# Minibinder variants against a tripartite tricarboxylate transporter protein

The target is a tripartite tricarboxylate transporter substrate binding protein from Pseudomonadota.

Target sequence: MKRRTLLASLAVGSAVSGMASAEAAYPARPIRMISPFPPGGGTDLLARALCTRLSEANSWTMVVENRAGANGTIGLAEAARADASGYDIVLGQQDNMILAPLLTKVAFDPLRDFTPIAFAATTPLLLLSSANSPYRSFEDLAKAARAAPDRLTFGSSGSGSNSHVVSELLARRAGVRMQHVPYRGSNPALMDLIGGHVSAIGASIASAMSAIQSAAVRPLAVTGARRNPSLPAVPTLVELGYDVQITNWWGVLGPAGVPQPVVERLNQAVNVQLGRPDLARTLNDQGIEPAPTSAAAFASMLRKEAETWKSIVAEIGLRLD

Starting binder: MNEVFVFSNNDKKRYFLMYLHGGELQVYAYEVDDEERRRLIYELAERARRGEISIDEALRRLS

Predicted complex (target, then binder):
């Protein structure tokens, strides 16, 4: 009786204390989400949408801090140097996690210096021309580029960005030569396209949707395996005969060495939000597809992406120095 | 102060009023057949940029 009562008291006390000491204690203070781009861009909007929902659902305090520069690599480098306690995390993107280290010198190793926490979402790249241009299809653009090598221009969201590298790959596979014009994000590239200062751009569906709806620009093609439901008339590059299926993605990372219980708590919390129909509808309206995964699956995907893109960069011979 | 921009197509018969909302570029197109309407687009865009009228009011007047 006393041993059984004591065990029951100790078991209840120990179970409650054990559950409270590890999992209930995290988070015990605000979590900083580093947003590696200026306020208001697609990455920043996703970071803020996730943090708002995580805060509401779990009674957490989440603070989004913008650390812009060098296509997001400045913010990633800051995150890599932060304490690995789970209170400093970053929303990384394919551009800065995978492409930038392959194309230029960065102050981090994408596989060694980070803890993958949660894969968040994907989005296809959209190729666009101005409504003022004669380019009504990708083949119109490619034909004009063949007729006048190095005369046509294409804009990207920055040197080494997904839009830059994917567009260079596409130009190579189409047998054309165009001049790259790097911008500081999709919005200035899109404004210059509308103004006639660049022949074509690559951009996200979200950033281009208003310009498409107003008929200021024409969507020529989209990456990925399938057409986007919001743009059913726009062919994929695969339909056009170009094996360019690569989409952009976002993922939540911490510095290397985040404790596994913290990783699991964050992964589970993010995946719960990514599974909610109202968030999915909001993201889908912007051409963004939630893609919840385990932390282990995200880690495996990062390794595979680094290898795949190393081969692609070698194929196209691109270097940003 | 608001960032508001105006561009025209090559034949200057279509004008695009553009601004950032929620971090995304918003683009509105207007057909223009006379100089009074062209001047009105630029005037309302400038007043909206300076905050003298809202962007929604500028759009409403141009619709």
């Amino acid at each position: 009786m006393k041993r059984r009562t004591l065990l029951a008291s100790l078991a209840v006390g120990s179970a409650v204390s054990g559950m409270a000491s590890a999992e209930a204690a995290y988070p015990a203070r605000p979590i900083r989400m580093i947003s590696p781009f200026p306020p208001g861009g697609g990455t920043d909007l996703l970071a803020r949408a996730l943090c708002t929902r995580l805060s509401e659902a779990n009674s957490w305090t989440m603070v989004v801090e913008n650390r812009a520069g060098a296509n997001g690599t400045i913010g990633l480098a800051e995150a890599a140097r932060a304490d690995a306690s789970g209170y400093d995390i970053v929303l990384g993107q394919q551009d800065n996690m995978i492409l930038a280290p392959l194309l230029t010198k960065v102050a981090f190793d994408p596989l060694r210096d980070f803890t993958p926490i949660a894969f968040a979402a994907t989005t296809p790249l959209l190729l666009l021309s101005s409504a003022n241009s004669p380019y009504r299809s990708f083949e119109d653009l490619a034909k004009a580029a063949r007729a006048a090598p190095d005369r046509l221009t294409f804009g990207s969201s920055g040197s080494g960005s997904n839009s830059h590298v994917v567009s260079e790959l596409l130009a190579r596979r189409a047998g054309v030569r165009m001049q790259h014009v790097p911008y500081r994000g999709s919005n200035p590239a899109l404004m210059d396209l509308i103004g006639g200062h660049v022949s074509a751009i690559g951009a996200s569906i979200a950033s281009a949707m208003s310009a498409i709806q107003s008929a200021a620009v024409r969507p020529l093609a989209v990456t990925g395996a399938r057409r986007n439901p919001s743009l059913p008339a726009v062919p994929t590059l695969v339909e056009l005969g170009y094996d360019v299926q690569i989409t952009n993605w976002w993922g939540v990372l911490g510095p290397a060495g985040v404790p596994q219980p913290v990783v699991e708590r964050l992964n589970q919390a993010v995946n719960v939000q990514l599974g909610r129909p109202d968030l999915a509808r909001t993201l889908n309206d912007q051409g963004i597809e939630p893609a919840p995964t385990s932390a282990a699956a995200f880690a495996s995907m990062l390794r595979k992406e680094a290898e795949t893109w190393k081969s692609i960069v070698a194929e196209i011979g691109l270097r940003l120095d | 102060m608001n960032e508001v921009f105006v561009f025209s197509n090559n034949d200057k018969k279509r004008y695009f009023l553009m601004y950032l909302h929620g971090g995304e570029l918003q683009v509105y197109a207007y057909e223009v057949d006379d100089e009074e309407r062209r001047r009105l687009i630029y005037e309302l865009a400038e007043r909206a940029r300076r905050g003298e009228i809202s962007i929604d009011e500028a759009l409403r007047r141009l619709s």

All structures and binding effects described here are computed predictions, not measurements.

## The first and third strands and nearby loops

Binder F7 rests against target G195, while binder E24 grazes target G40, L45, N187 and A206. Is the F7A/E24K variant predicted to bind better or worse than the starting design?

Better, and it becomes the template, the best design so far, on which the next variants are built. A7 just reaches target I194, and K24 forms a hydrogen bond with target Q286. Lysine's long reach may explain the gain, though either replacement could contribute.

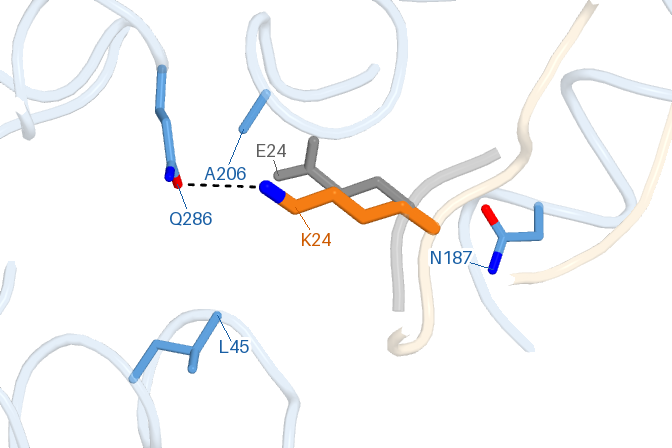
E24K with target L45, N187, A206 and Q286, showing the old side chain in gray, the new one in orange and target residues in blue. The close-ups each come from a single predicted structure, whose polar contacts are dashed; the text goes by what most predictions agree on, which may be fewer bonds.

Binder N9 brushes target N132. Binder L25 lies against target L190 and M191, and its backbone hydrogen-bonds to N187. Would N9S/L25K help or hurt the modelled interaction?

It hurts badly, and the template stays. The variant cannot be placed reliably on the target. A charged lysine facing nonpolar side chains is the likelier cause, although the pair cannot establish that.

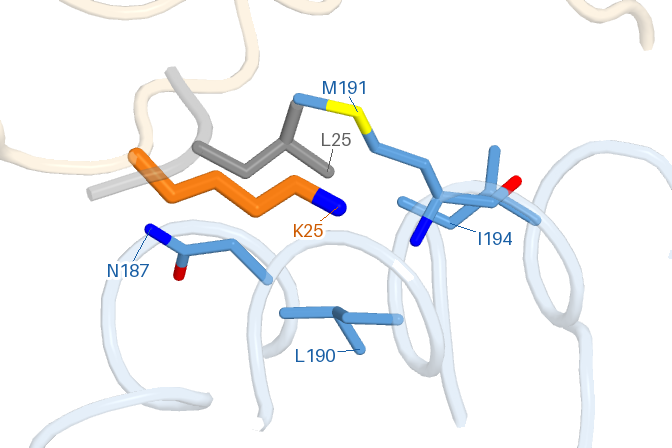
L25K with target N187, L190, M191 and I194.

G23, in a binder loop, makes a backbone hydrogen bond to target N187. Say we introduce G23L: gain, loss or no real change in predicted binding?

A large loss, with no dependable docked arrangement. Glycine allows backbone angles that leucine disfavors, and the turn between the second and third strands may need them.

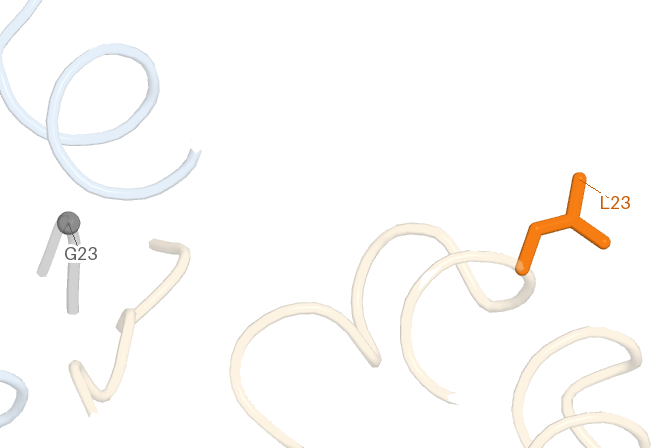
G23L, with the variant laid onto the template's pose.

S8, on the binder's first strand, has only marginal contact with target N132. Is computed binding worse or better with S8P?

Better, so P8 joins the template. Its contact with target N132 is still marginal in this comparison and does not explain the gain. Proline may stiffen the backbone leading into the loop.

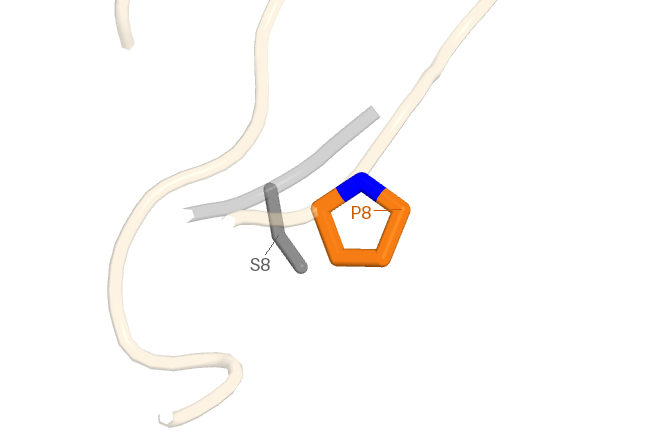
S8P in the binder.

## The sheet facing target S210 to A216 and M191

Binder R14, on the second strand, skims target S214 and A215. Should someone ordering R14W expect better or worse binding than the template's?

Worse; predicted binding drops and R14 stays. W14 finds no consistent contact with the target. A flexible, polar side chain may suit this peripheral spot better than a bulky ring system.

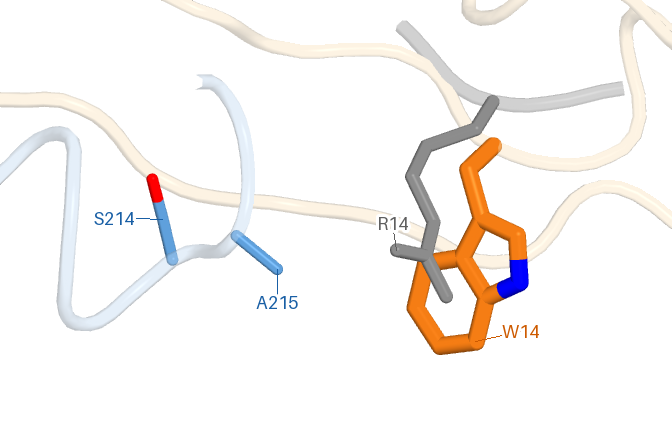
R14W with target S214 and A215.

On the binder's third strand, Q26 grazes target S210. Binder V27 nestles among target I194, S210, A211 and S214, with a backbone hydrogen bond to S210. If the binder carried Q26T/V27T, would predicted binding strengthen?

No, it would weaken, and neither replacement is kept. T26 still grazes target S210. T27 retains the hydrogen bond but sits closely only against target A211. Binder A29 gains contact with target S214, while binder L25 loses its bond to target N187. Reduced nonpolar packing at position 27 is a plausible cause.

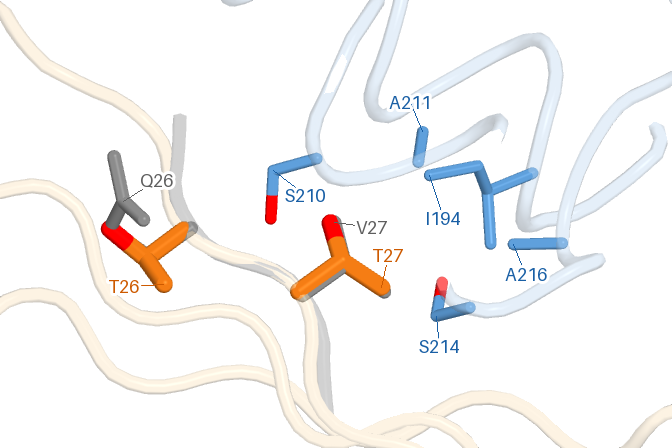
Q26T/V27T with target I194, S210, A211, S214 and A216.

Binder F5, on the first strand, leans on target M191, and binder Q26 lightly meets target S210. Would F5H/Q26G be expected to bind better or worse than the template?

Better, and both replacements carry forward. H5 and G26 keep their predecessors' contacts, and binder L25 loses its backbone hydrogen bond to target N187. That bond appears dispensable, but the contacts do not account for the improvement.

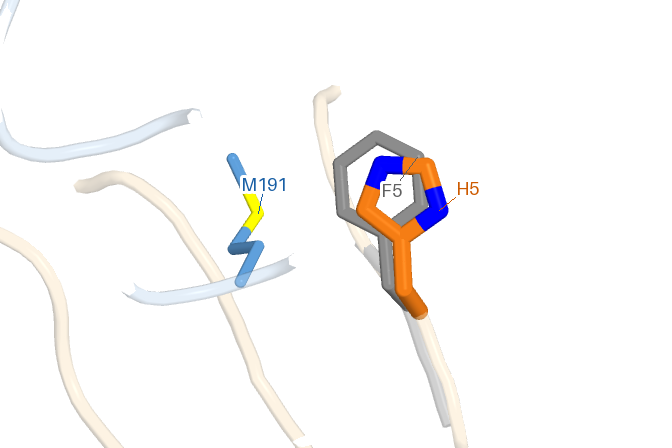
F5H with target M191.

Binder Y28, on the third strand, only brushes target S214. Would Y28I help or hurt the predicted interaction?

It helps, and I28 enters the template. Contact with target S214 remains faint. Isoleucine's branched side chain favors strands, so the benefit may arise within the binder.

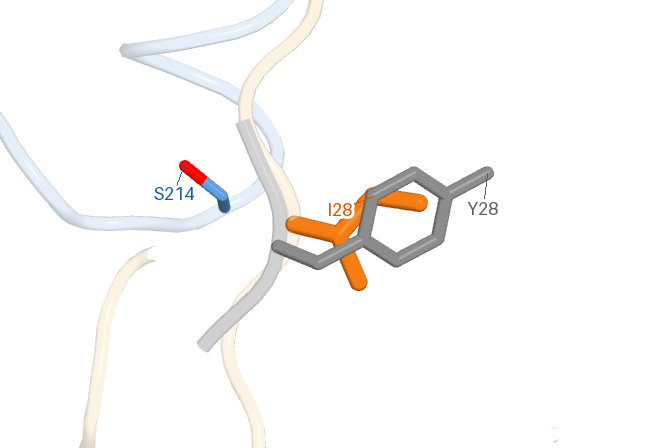
Y28I with target S214.

Binder V27 still sits among target I194, S210, A211 and S214. Say we lengthen it with V27L: gain, loss or no real change in modelled binding?

A large loss. L27 keeps close contact only with target A211 and loses the backbone hydrogen bond to S210. New contact between binder L25 and target N187 does not compensate. Leucine is nonpolar too, so its length and branching probably fit the site poorly.

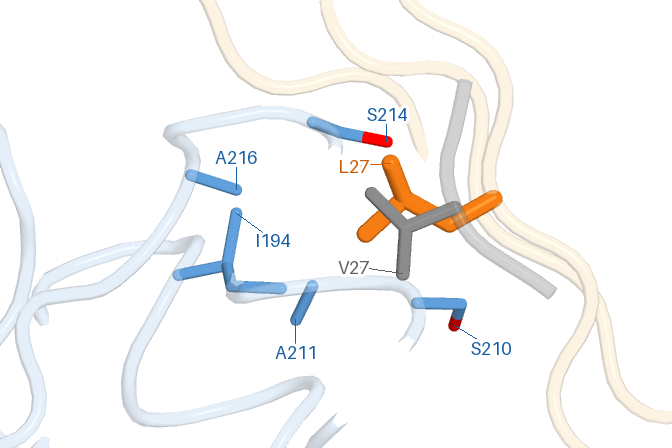
V27L with target I194, S210, A211, S214 and A216.

## The loop beside target N132 and the central strands

Binder loop residue N9 makes glancing contact with target N132. Is predicted binding worse or better with N9S alone?

Neither; it is about the same, and the template keeps N9. S9 meets target N132 just as lightly. This tolerance points to L25K as the damaging half of N9S/L25K.

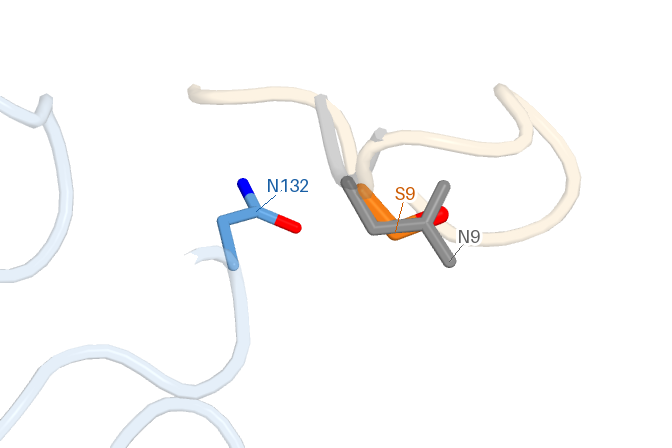
N9S with target N132.

On the binder's second strand, F16 covers target I194, A215 and A216, while binder M18 presses against target M191 and I194. If we order F16L/M18L, should we expect better or worse binding?

Far worse; predicted binding drops sharply. L18 keeps methionine's partners, but L16 retains only target A216. Binder V27 loses target I194, though it gains a backbone hydrogen bond to target S214. Thinner coverage of I194 may be responsible, but neither replacement is tested alone.

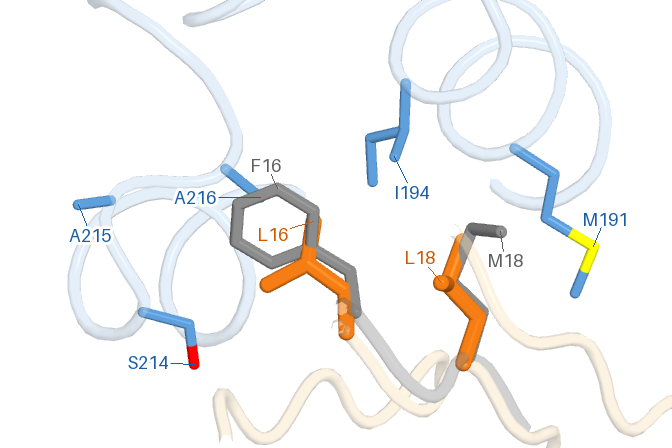
F16L/M18L with target M191, I194, S214, A215 and A216.

Binder V27, which contacts target I194, S210, A211 and S214, has nearly the shape of threonine. If the binder carried V27T alone, would computed binding get stronger?

No, it would weaken, so V27 remains. T27 preserves the backbone hydrogen bond to target S210 and lies against A211 and S214, but loses its snug fit against I194 and S210. A hydroxyl seems a poor substitute for a methyl here, consistent with Q26T/V27T.

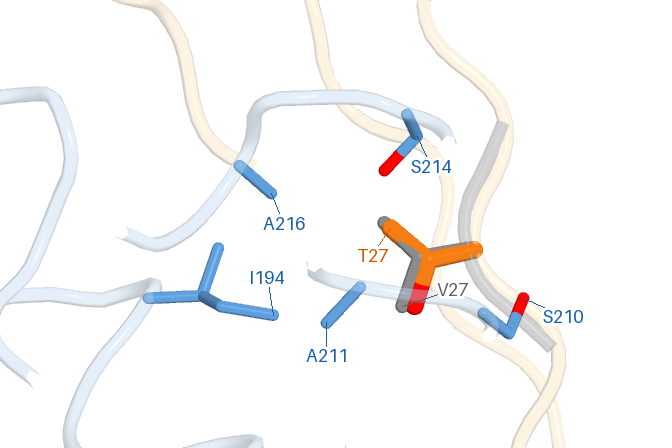
V27T with target I194, S210, A211, S214 and A216.

Binder N10 rests against target N132, hydrogen-bonding to it through both backbone and side chain. Binder G26 skims target S210. Is N10L/G26N predicted to bind better or worse than the template?

Worse, and it is set aside. L10 retains only the backbone bond, N26 still skims target S210, and binder L20 loses contact with target M191. Leucine cannot supply asparagine's side-chain hydrogen bond, a likely cost, though G26N may also matter.

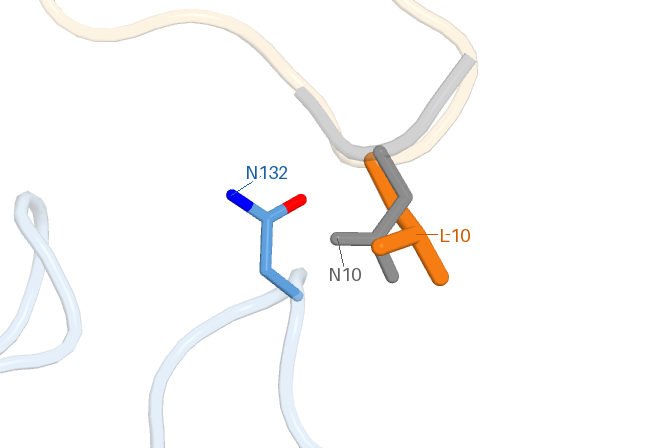
N10L with target N132.

## The target's helices

Binder loop residue E3 just reaches target M191, and binder M18 lies across target M191 and I194. Would E3L/M18F help or hurt the computed interaction?

It hurts greatly. L3 settles against target M191 and F18 keeps methionine's partners, but binder F16 loses target I194. A rigid ring at position 18 may crowd its neighbor, although the effect of E3L cannot be separated.

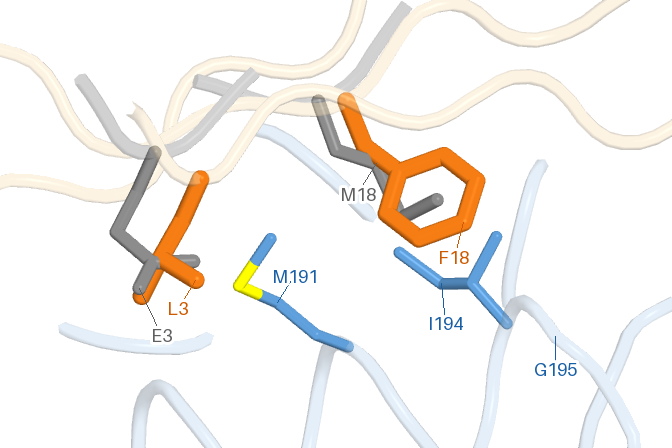
E3L/M18F with target M191, I194 and G195.

Binder L25 sits against target L190 and M191. Say we trim it with L25A: gain, loss or no real change in predicted binding?

A large loss. A25 merely grazes target N187. Binder L20 also loses its contacts with target N187 and M191, and binder G23 its hydrogen bond to N187. Leucine's nonpolar bulk appears to anchor this whole turn, which also fits the N9S/L25K result.

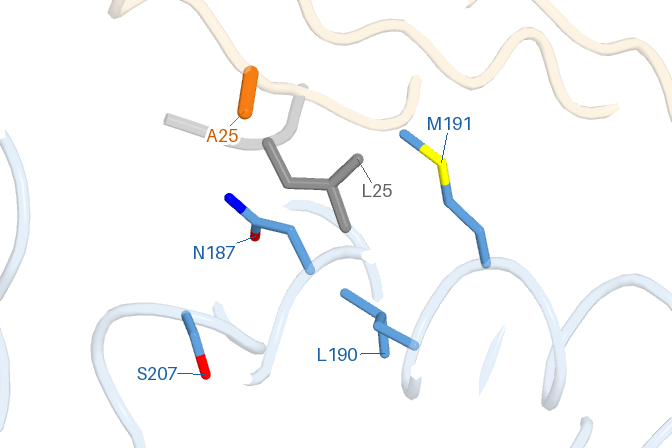
L25A with target N187, L190, M191 and S207.

Binder L20, on the second strand, leans on target N187 and M191. Is modelled binding worse or better with L20F?

Worse, so L20 stays. F20 touches the same residues, and binder L25 gains contact with target N187. The contacts leave the drop unexplained; the ring may simply fit less comfortably.

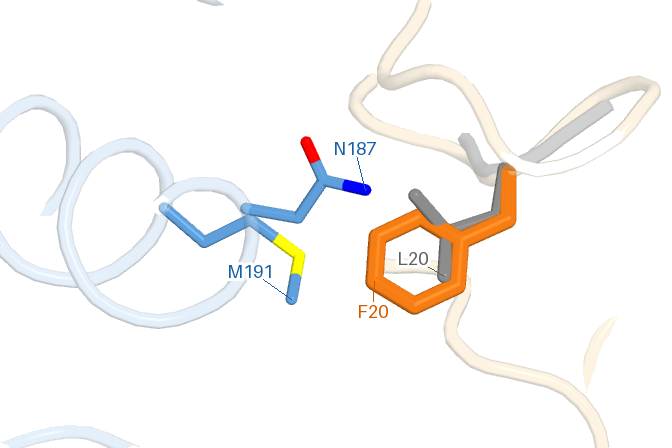
L20F with target N187 and M191.

Binder V27 occupies the space bounded by target I194, S210, A211 and S214. Before ordering V27Y, should we expect it to bind better or worse than the template?

Far worse, by prediction, and no reliable bound position emerges. Tyrosine is probably too large for a site that already disfavors leucine.

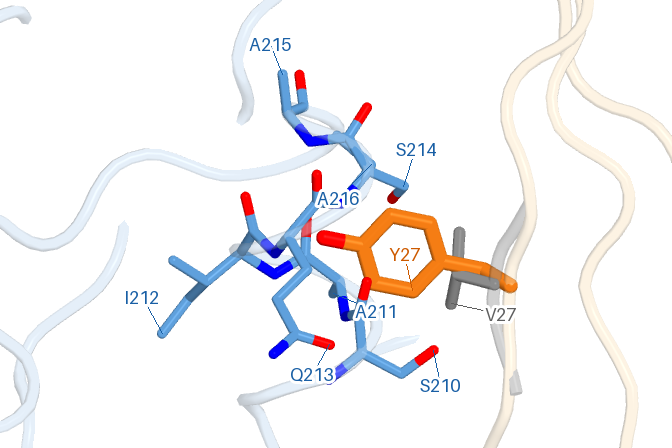
V27Y laid onto the template's pose, with target S210, A211, I212, Q213, S214, A215 and A216.

## The whole interface

The best design carries F5H/F7A/S8P/E24K/Q26G/Y28I. It is predicted to bind far better than the starting binder, and its interface is modelled with confidence.

Final binder: MNEVHVAPNNDKKRYFLMYLHGGKLGVIAYEVDDEERRRLIYELAERARRGEISIDEALRRLS

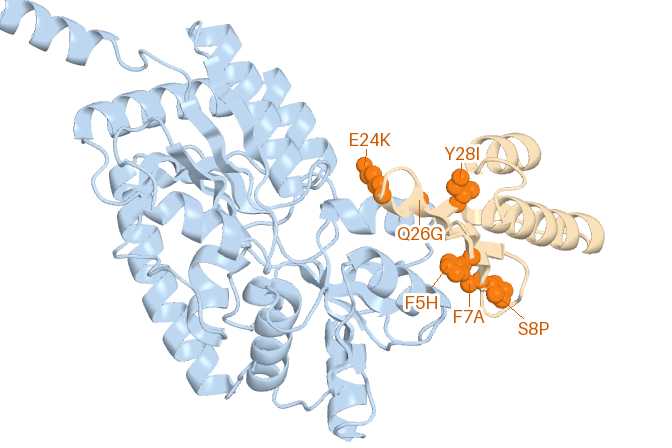
The final complex, with the target pale blue, the binder pale orange and side chains that differ from the start shown as orange spheres.

The predictions favor a closely fitted nonpolar face on the binder's second and third strands. It places aromatic F16 over target I194, A215 and A216, and flexible M18 against target M191 and I194. Leucine suits binder position 20, beside target N187 and M191, and position 25, beside target L190 and M191. Small, branched V27 fits among target I194, S210, A211 and S214 while its backbone bonds to S210.

Around that face, the models favor glycine at binder position 23, bonded through its backbone to target N187, and asparagine at position 10, bonded to target N132. Binder P8, which also makes a backbone hydrogen bond to N132 in the final model, and binder I28 each help individually. F7A/E24K and F5H/Q26G are supported only as pairs.

The predictions argue against a larger or more polar residue at binder position 27, a small or charged one at 25, leucine at 23, and aromatic replacements at 14 or 20. Paired replacements also counsel against disturbing N10, F16 or M18. On this target, they favor nonpolar side chains of matching size and shape over added bulk.